Binder design against FabZ

The target is bacterial 3-hydroxyacyl-[acyl-carrier-protein] dehydratase FabZ: MPGVLIVEAMAQTAGCLVVESLGKQSEGKLVYFMSIENARFRKPVVPGDQLIINVEKTRERGNVFKFDGKVYVEEVVVAEARFSAMIVDK

The starting design is a 94-residue minibinder: MTIPMTYEDLEERRKEIYDRIKKEPELDKKYKETIKRIKEIIKKAKGVDIIKLLNKEEAIKAGLSKKDAKELSKLFNEYMNITVEVYIEIKKEQ

Backbone model:
Amino acid sequence: MPGVLIVEAMAQTAGCLVVESLGKQSEGKLVYFMSIENARFRKPVVPGDQLIINVEKTRERGNVFKFDGKVYVEEVVVAEARFSAMIVDK
Amino acid sequence: MTIPMTYEDLEERRKEIYDRIKKEPELDKKYKETIKRIKEIIKKAKGVDIIKLLNKEEAIKAGLSKKDAKELSKLFNEYMNITVEVYIEIKKEQ
């Protein structure tokens, strides 16, 4: 599996986390990712693998959020990245 | 947040996002142009994985100019934001 797909899956999960945590306050707003840091792939992901995508908010200040993303296969970290995102009006 | 997904689930998510993008002509054009420009830049860093090239130091070591490394990072953010925005819209409809 291309590493790009795994990185965007972590970002998509983080976006959904923000929308869920804001609930109705997310209406009329979008999640804008500003940066990806420390992206790393440790092991290839192959057909039949079950991924565990973990995204945790590590900081929230005003409308800016930071996340740590990790992907596991069989309890081993296979990919990781850090994200910065902003909540903005559409 | 922790989400289990199979390899195949992730491939289906990518297809669902792509199919949605294609239905919006202006978004589809932007998406394809962004990918095309990314591919042009990464060709200059022959044989190096794109994720490594997101680190400016690694991009320069791989033969990218400072300008190309900065543009690649900006383009990848644009690409990622397109897919995130589309995926959030899909999830809101479910």

All structures and binding effects here are computed predictions, not experimental measurements.

In the first variant, with asparagine in place of both Leu10 and Glu11 and methionine in place of Val84, predicted binding is weaker than in the starting design, the initial running best. The pose shifts. Binder position 10 loses target Ala9, position 11 loses target Met1, and the methionine trades target Gln12 and Phe33 for Val31.

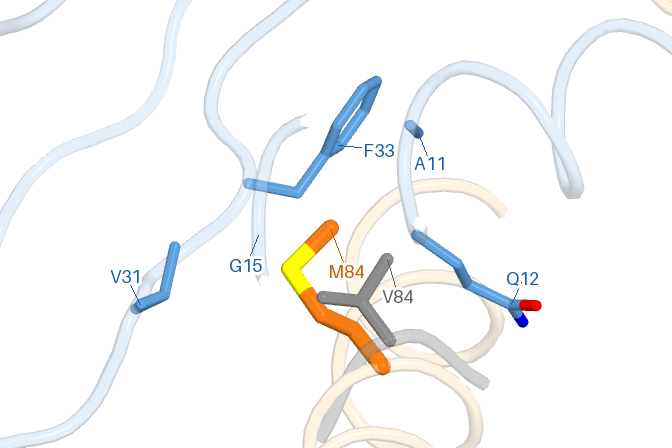
Methionine (orange) in place of binder Val84 (gray), with target Ala11, Gln12, Val31 and Phe33 (blue). Each close-up shows one of several predicted models, with close polar atoms joined by dashes; only those that persist from model to model count as bonds in the text.

Glycine in place of Arg13, isoleucine in place of Val84 and proline in place of Lys91, set against the running best, leave the predicted advantage with the running best. The isoleucine keeps valine's partners, but binder positions 13 and 83 lose their hydrogen bonds to target Gln12. Glycine and proline may also unsettle their helices.

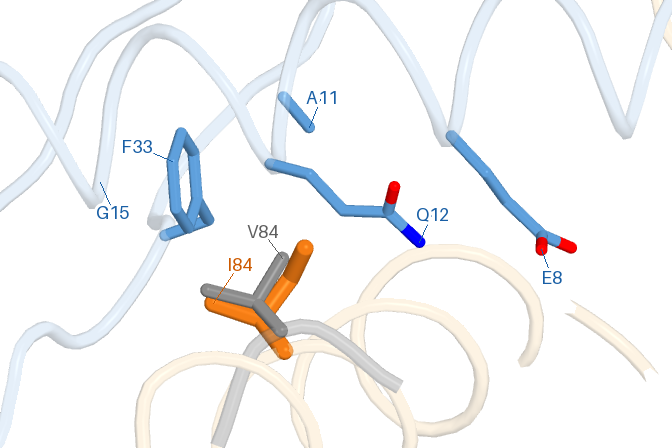
Isoleucine in place of binder Val84, near target Ala11, Gln12 and Phe33.

With leucine in place of Glu85, modelled binding is preserved. The glutamate only grazes target Leu30 and the leucine finds no lasting partner, so this position seems peripheral.

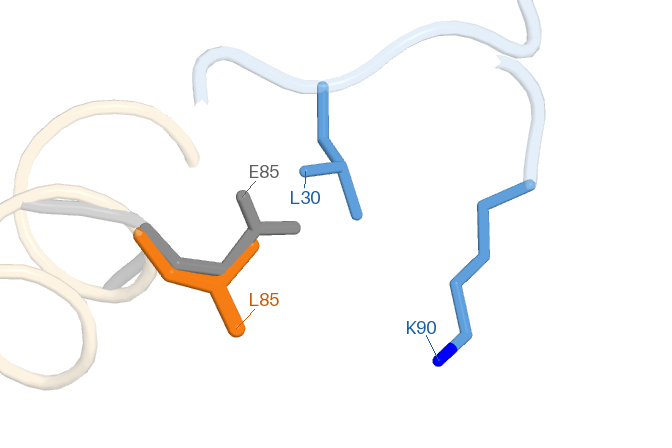
Leucine in place of binder Glu85, near target Leu30 and Lys90.

With aspartate in place of Glu8, glutamine in place of Glu11 and leucine in place of Arg13, binding would be expected to stay about the same. Binder position 8 loses its hydrogen bond to the backbone of target Gly48, and position 13 its bond to target Gln12. Neither looks essential, though new contacts from binder Met1 to target Cys16 and Glu20 may compensate.

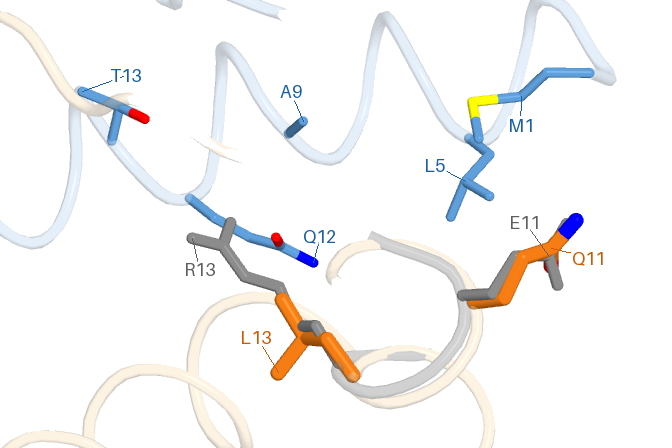
Leucine in place of binder Arg13 and glutamine in place of Glu11, near target Met1, Leu5 and Gln12.

The next variant has phenylalanine in place of Met5, and its predicted binding is on par with the running best. Either residue lies against target Ile53 and pairs its backbone with target Leu51, a strand interaction that needs no particular side chain.

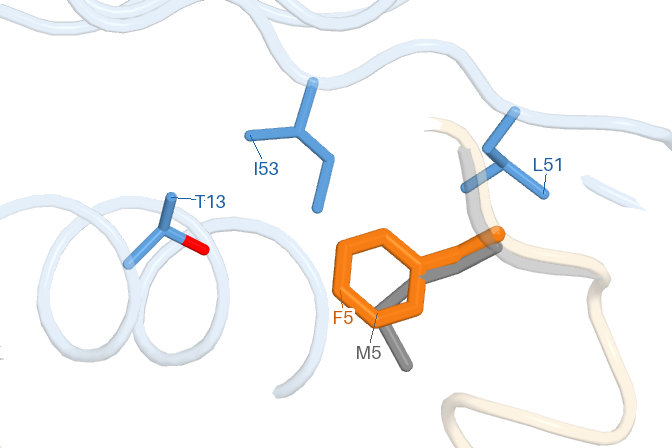
Phenylalanine in place of binder Met5, near target Leu51 and Ile53.

With glutamine in place of Asn81, isoleucine in place of Val84 and serine in place of Lys91, computed binding suffers. The glutamine adds a hydrogen bond to the backbone of target Val31 but stops resting against Phe33, and the serine hardly reaches target Cys16. Binder Ile51 and Phe76 also lose contacts, so no single cause stands out.

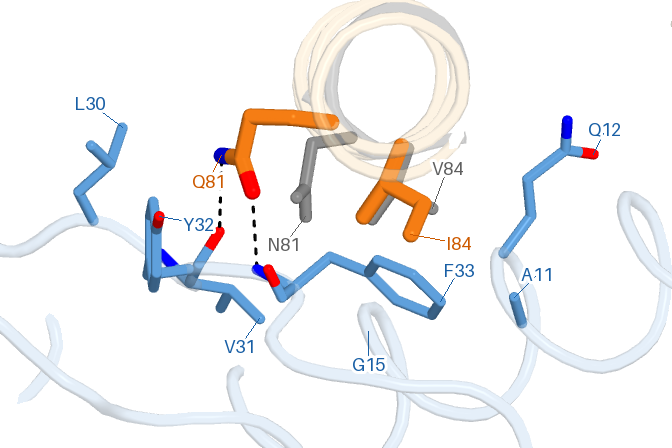
Isoleucine in place of binder Val84 and glutamine in place of Asn81, near target Val31, Tyr32 and Phe33.

In the variant with alanine in place of Glu8, lysine in place of Leu10 and phenylalanine in place of Val84, the predicted association is weaker than in the running best. The lysine forms a salt bridge with target Glu8, and the ring reaches target Gly15 and Val31. Those gains may be outweighed as the alanine loses target Gly48 and binder Met80 loses target Ala11 and Phe83.

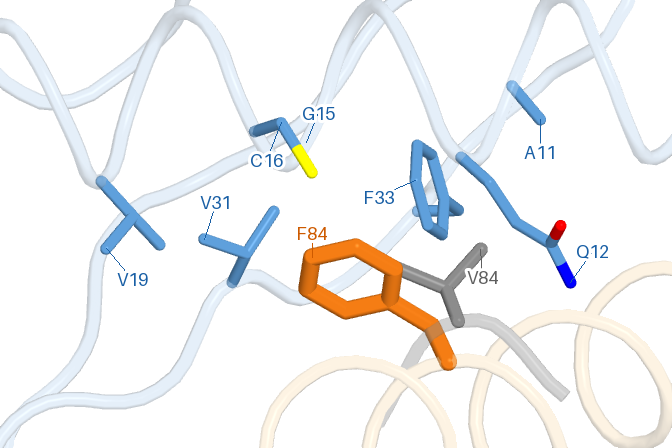
Phenylalanine in place of binder Val84, near target Gln12, Gly15, Val31 and Phe33.

Proline in place of Glu11, serine in place of Val84 and lysine in place of Glu85 give a predicted tie with the running best. The small serine retains only target Phe33, and the proline makes little contact. The lysine settles against target Leu30 and binder Arg14 gains a salt bridge with target Glu8, perhaps offsetting the losses.

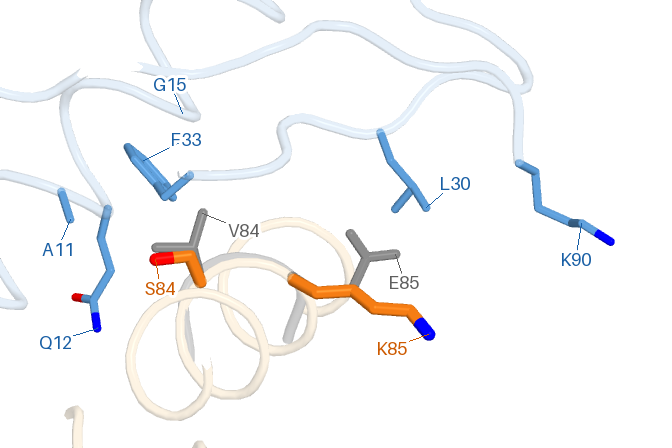
Serine in place of binder Val84 and lysine in place of Glu85, near target Leu30 and Phe33.

With phenylalanine in place of Tyr7, modelled binding is maintained. The ring still meets target Met1, Val45, Val46 and Pro47, and the backbone still bonds to target Asp49. The hydroxyl appears dispensable on this nonpolar patch.

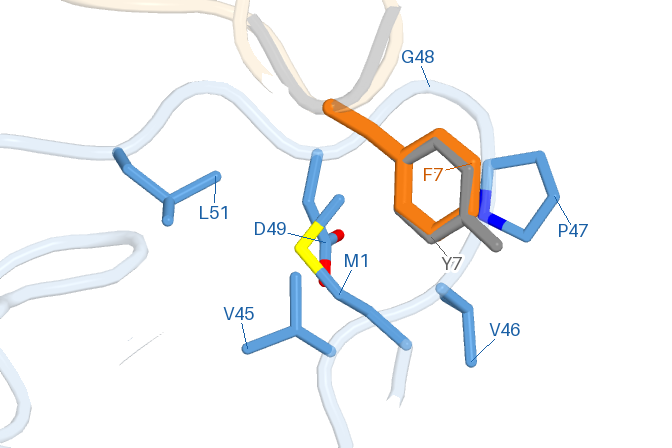
Phenylalanine in place of binder Tyr7, near target Val45, Val46 and Pro47.

With asparagine in place of Pro4, aspartate in place of Arg14 and tryptophan in place of Val84, binding would be expected to improve, and this variant becomes the running best. The tryptophan gives up target Ala11 but spans Gln12, Gly15, Cys16, Val19, Val31 and Phe33, and hydrogen-bonds to the Val31 backbone. Its broad ring and NH donor plausibly explain the gain, though the replacement is not tested alone. The asparagine makes little contact, and the aspartate sits near the like charge of target Glu8.

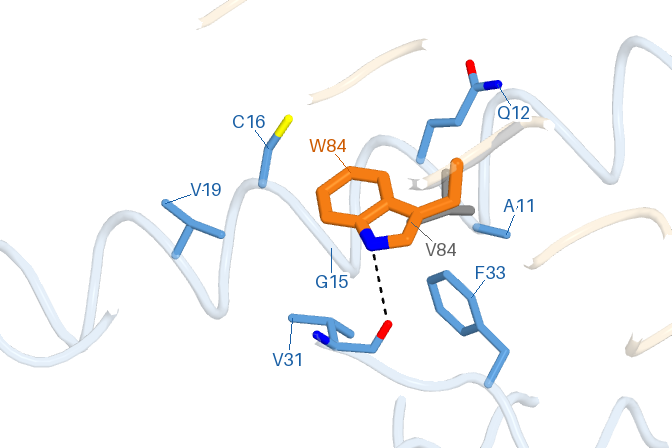
Tryptophan in place of binder Val84, near target Gly15, Cys16, Val19, Val31 and Phe33.

The next variant has tyrosine in place of Asn4, isoleucine in place of Trp84 and leucine in place of Glu85, and its predicted binding is weaker than that of the running best. The tyrosine rests on target Ile52 and the leucine stays marginal. The isoleucine falls back to valine's footprint without the hydrogen bond to target Val31, the likeliest cost.

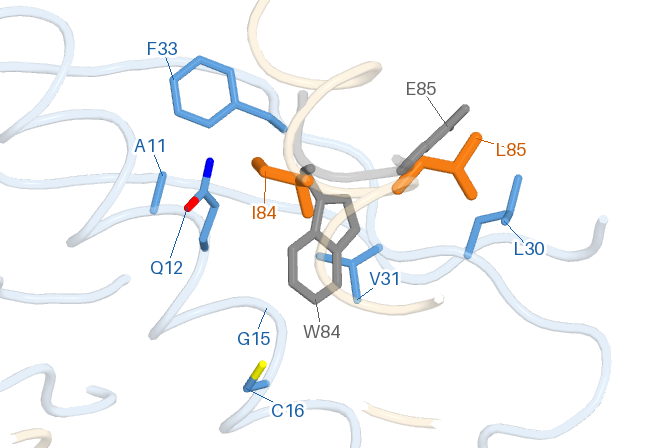
Isoleucine in place of binder Trp84 and leucine in place of Glu85, near target Leu30, Val31 and Phe33.

With glutamine in place of Asn4, isoleucine in place of Trp84 and leucine in place of Tyr87, computed binding suffers badly. The glutamine meets target Ile52, but position 84 again loses target Val19 and Val31. The leucine keeps target Gln12 and adds Cys16. Since the drop exceeds the previous one, removing the tyrosine may carry its own cost.

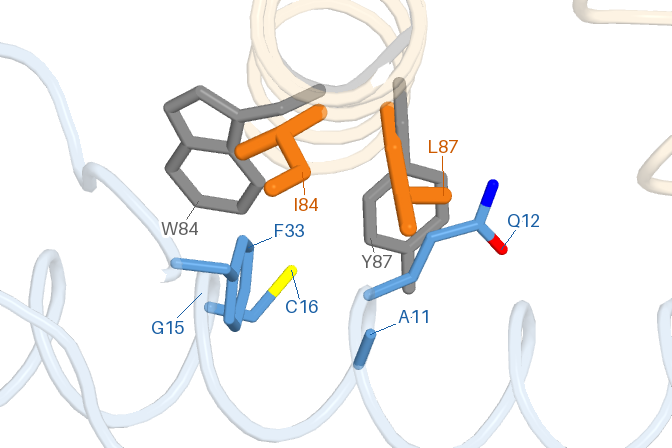
Isoleucine in place of binder Trp84 and leucine in place of Tyr87, near target Gln12, Cys16 and Phe33, with the old binder overlaid on the new pose.

In the variant with isoleucine in place of Asn77, predicted binding is stronger than in the running best, and the replacement is carried forward. A hydrogen bond to the backbone of target Met34 gives way to side-chain contact along Met34, Ser35 and Ile36. This lone change suggests that covering this strand with a nonpolar group is worth more than the polar bond.

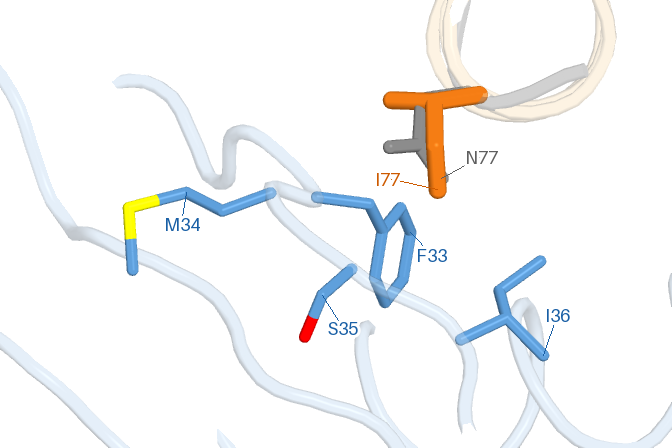
Isoleucine in place of binder Asn77, near target Met34, Ser35 and Ile36.

Glutamine in place of Met1, threonine in place of Asp14 and phenylalanine in place of Leu54 leave the predicted advantage with the running best. The threonine removes the like-charge pairing, but the glutamine trades nonpolar contact with target Thr13, Cys16 and Leu17 for hydrogen bonds to Glu20 and Asn54. The phenylalanine takes target Val4, Val7 and Ile36 just as binder Phe76 loses them, suggesting that the rings compete for one site.

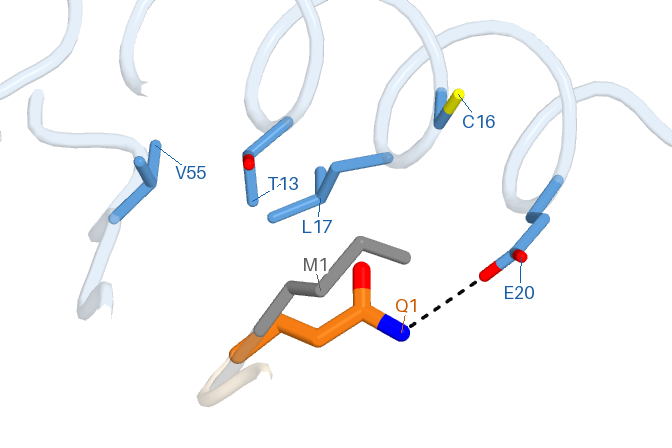
Glutamine in place of binder Met1, near target Thr13, Cys16, Leu17 and Glu20.

With glutamate in place of Tyr7, glycine in place of Ile17 and valine in place of Tyr87, modelled binding is severely impaired. The glutamate loses target Met1 and sets a charge against nonpolar Val45, Val46 and Pro47. The glycine loses a faint contact with target Gln12 and may loosen its helix, while the valine still reaches Gln12. Any of these replacements could contribute.

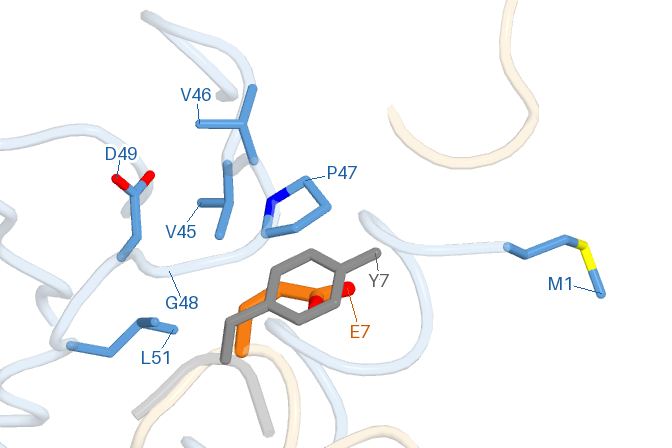
Glutamate in place of binder Tyr7, near target Met1, Val45, Val46 and Pro47.

With aspartate in place of Glu11, serine in place of Thr83 and lysine in place of Tyr87, binding would be expected to weaken greatly. The aspartate stays marginal, the serine keeps the hydrogen bond to target Glu8 with less surface contact, and the lysine still meets target Gln12. These small differences do not explain the size of the drop.

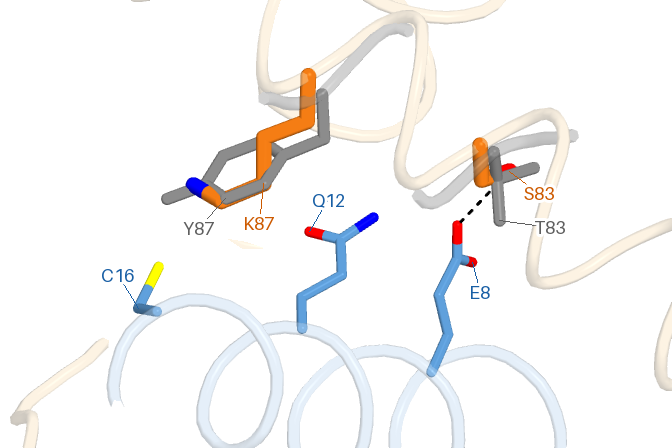
Serine in place of binder Thr83 and lysine in place of Tyr87, near target Glu8 and Gln12.

The next variant has isoleucine in place of Glu11, leucine in place of Met80 and arginine in place of Thr83, and its predicted binding is stronger than that of the running best, so all are kept. The leucine leaves target Ala11, Ile36 and Phe83 for Glu8, and the isoleucine only brushes target Leu5. The arginine turns a hydrogen bond with target Glu8 into a salt bridge, and binder Asp14 no longer sits close to that acid. Better charge pairing is a plausible but unisolated cause.

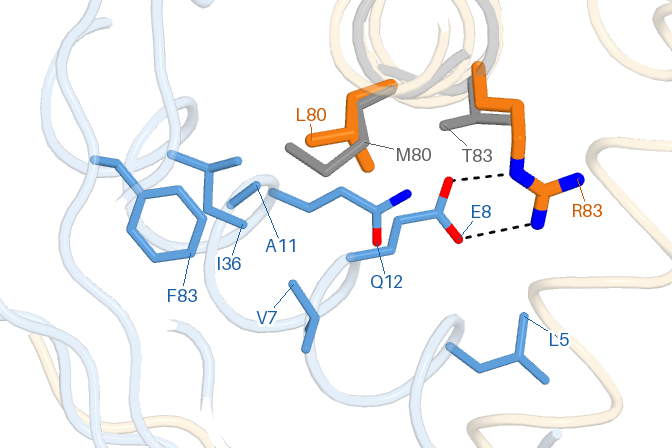
Leucine in place of binder Met80 and arginine in place of Thr83, near target Glu8, Ala11 and Ile36.

This variant is the overall best, with a confidently modelled interface and predicted binding far better than at the start: MTINMTYEDLIERDKEIYDRIKKEPELDKKYKETIKRIKEIIKKAKGVDIIKLLNKEEAIKAGLSKKDAKELSKLFIEYLNIRWEVYIEIKKEQ

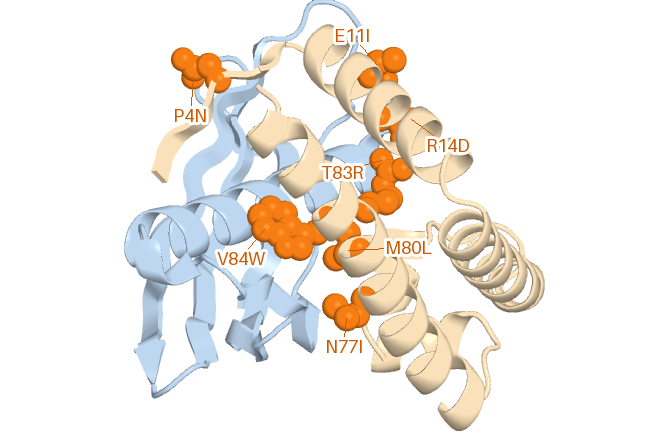
The final complex, with the target pale blue, the binder pale orange and side chains that differ from the start as orange spheres.

The predictions favor a binder whose opening strand pairs with target Leu51, Ile53 and Val55, with methionine at position 1 and an aromatic ring at 7 over target Val45 to Pro47. Binder Ile51 and Phe76 cover the patch around target Val4 and Val7. Along the binder's last helix, the favored residues are isoleucine at 77 against target Met34 to Ile36, asparagine at 81 bonding to the target Phe33 backbone, arginine at 83 facing target Glu8 with leucine at 80 alongside, and tryptophan at 84 reaching target Val19 and Val31. Only the gain at 77 is isolated. Binder positions 5 and 85 appear tolerant.

The predictions argue against shrinking binder Trp84 and against replacing Tyr87, whose loss accompanies every severe drop even though its contacts do not show why. More tentatively, they disfavor a charge at binder position 7, a polar residue at 1, and a ring at 54 that competes with Phe76.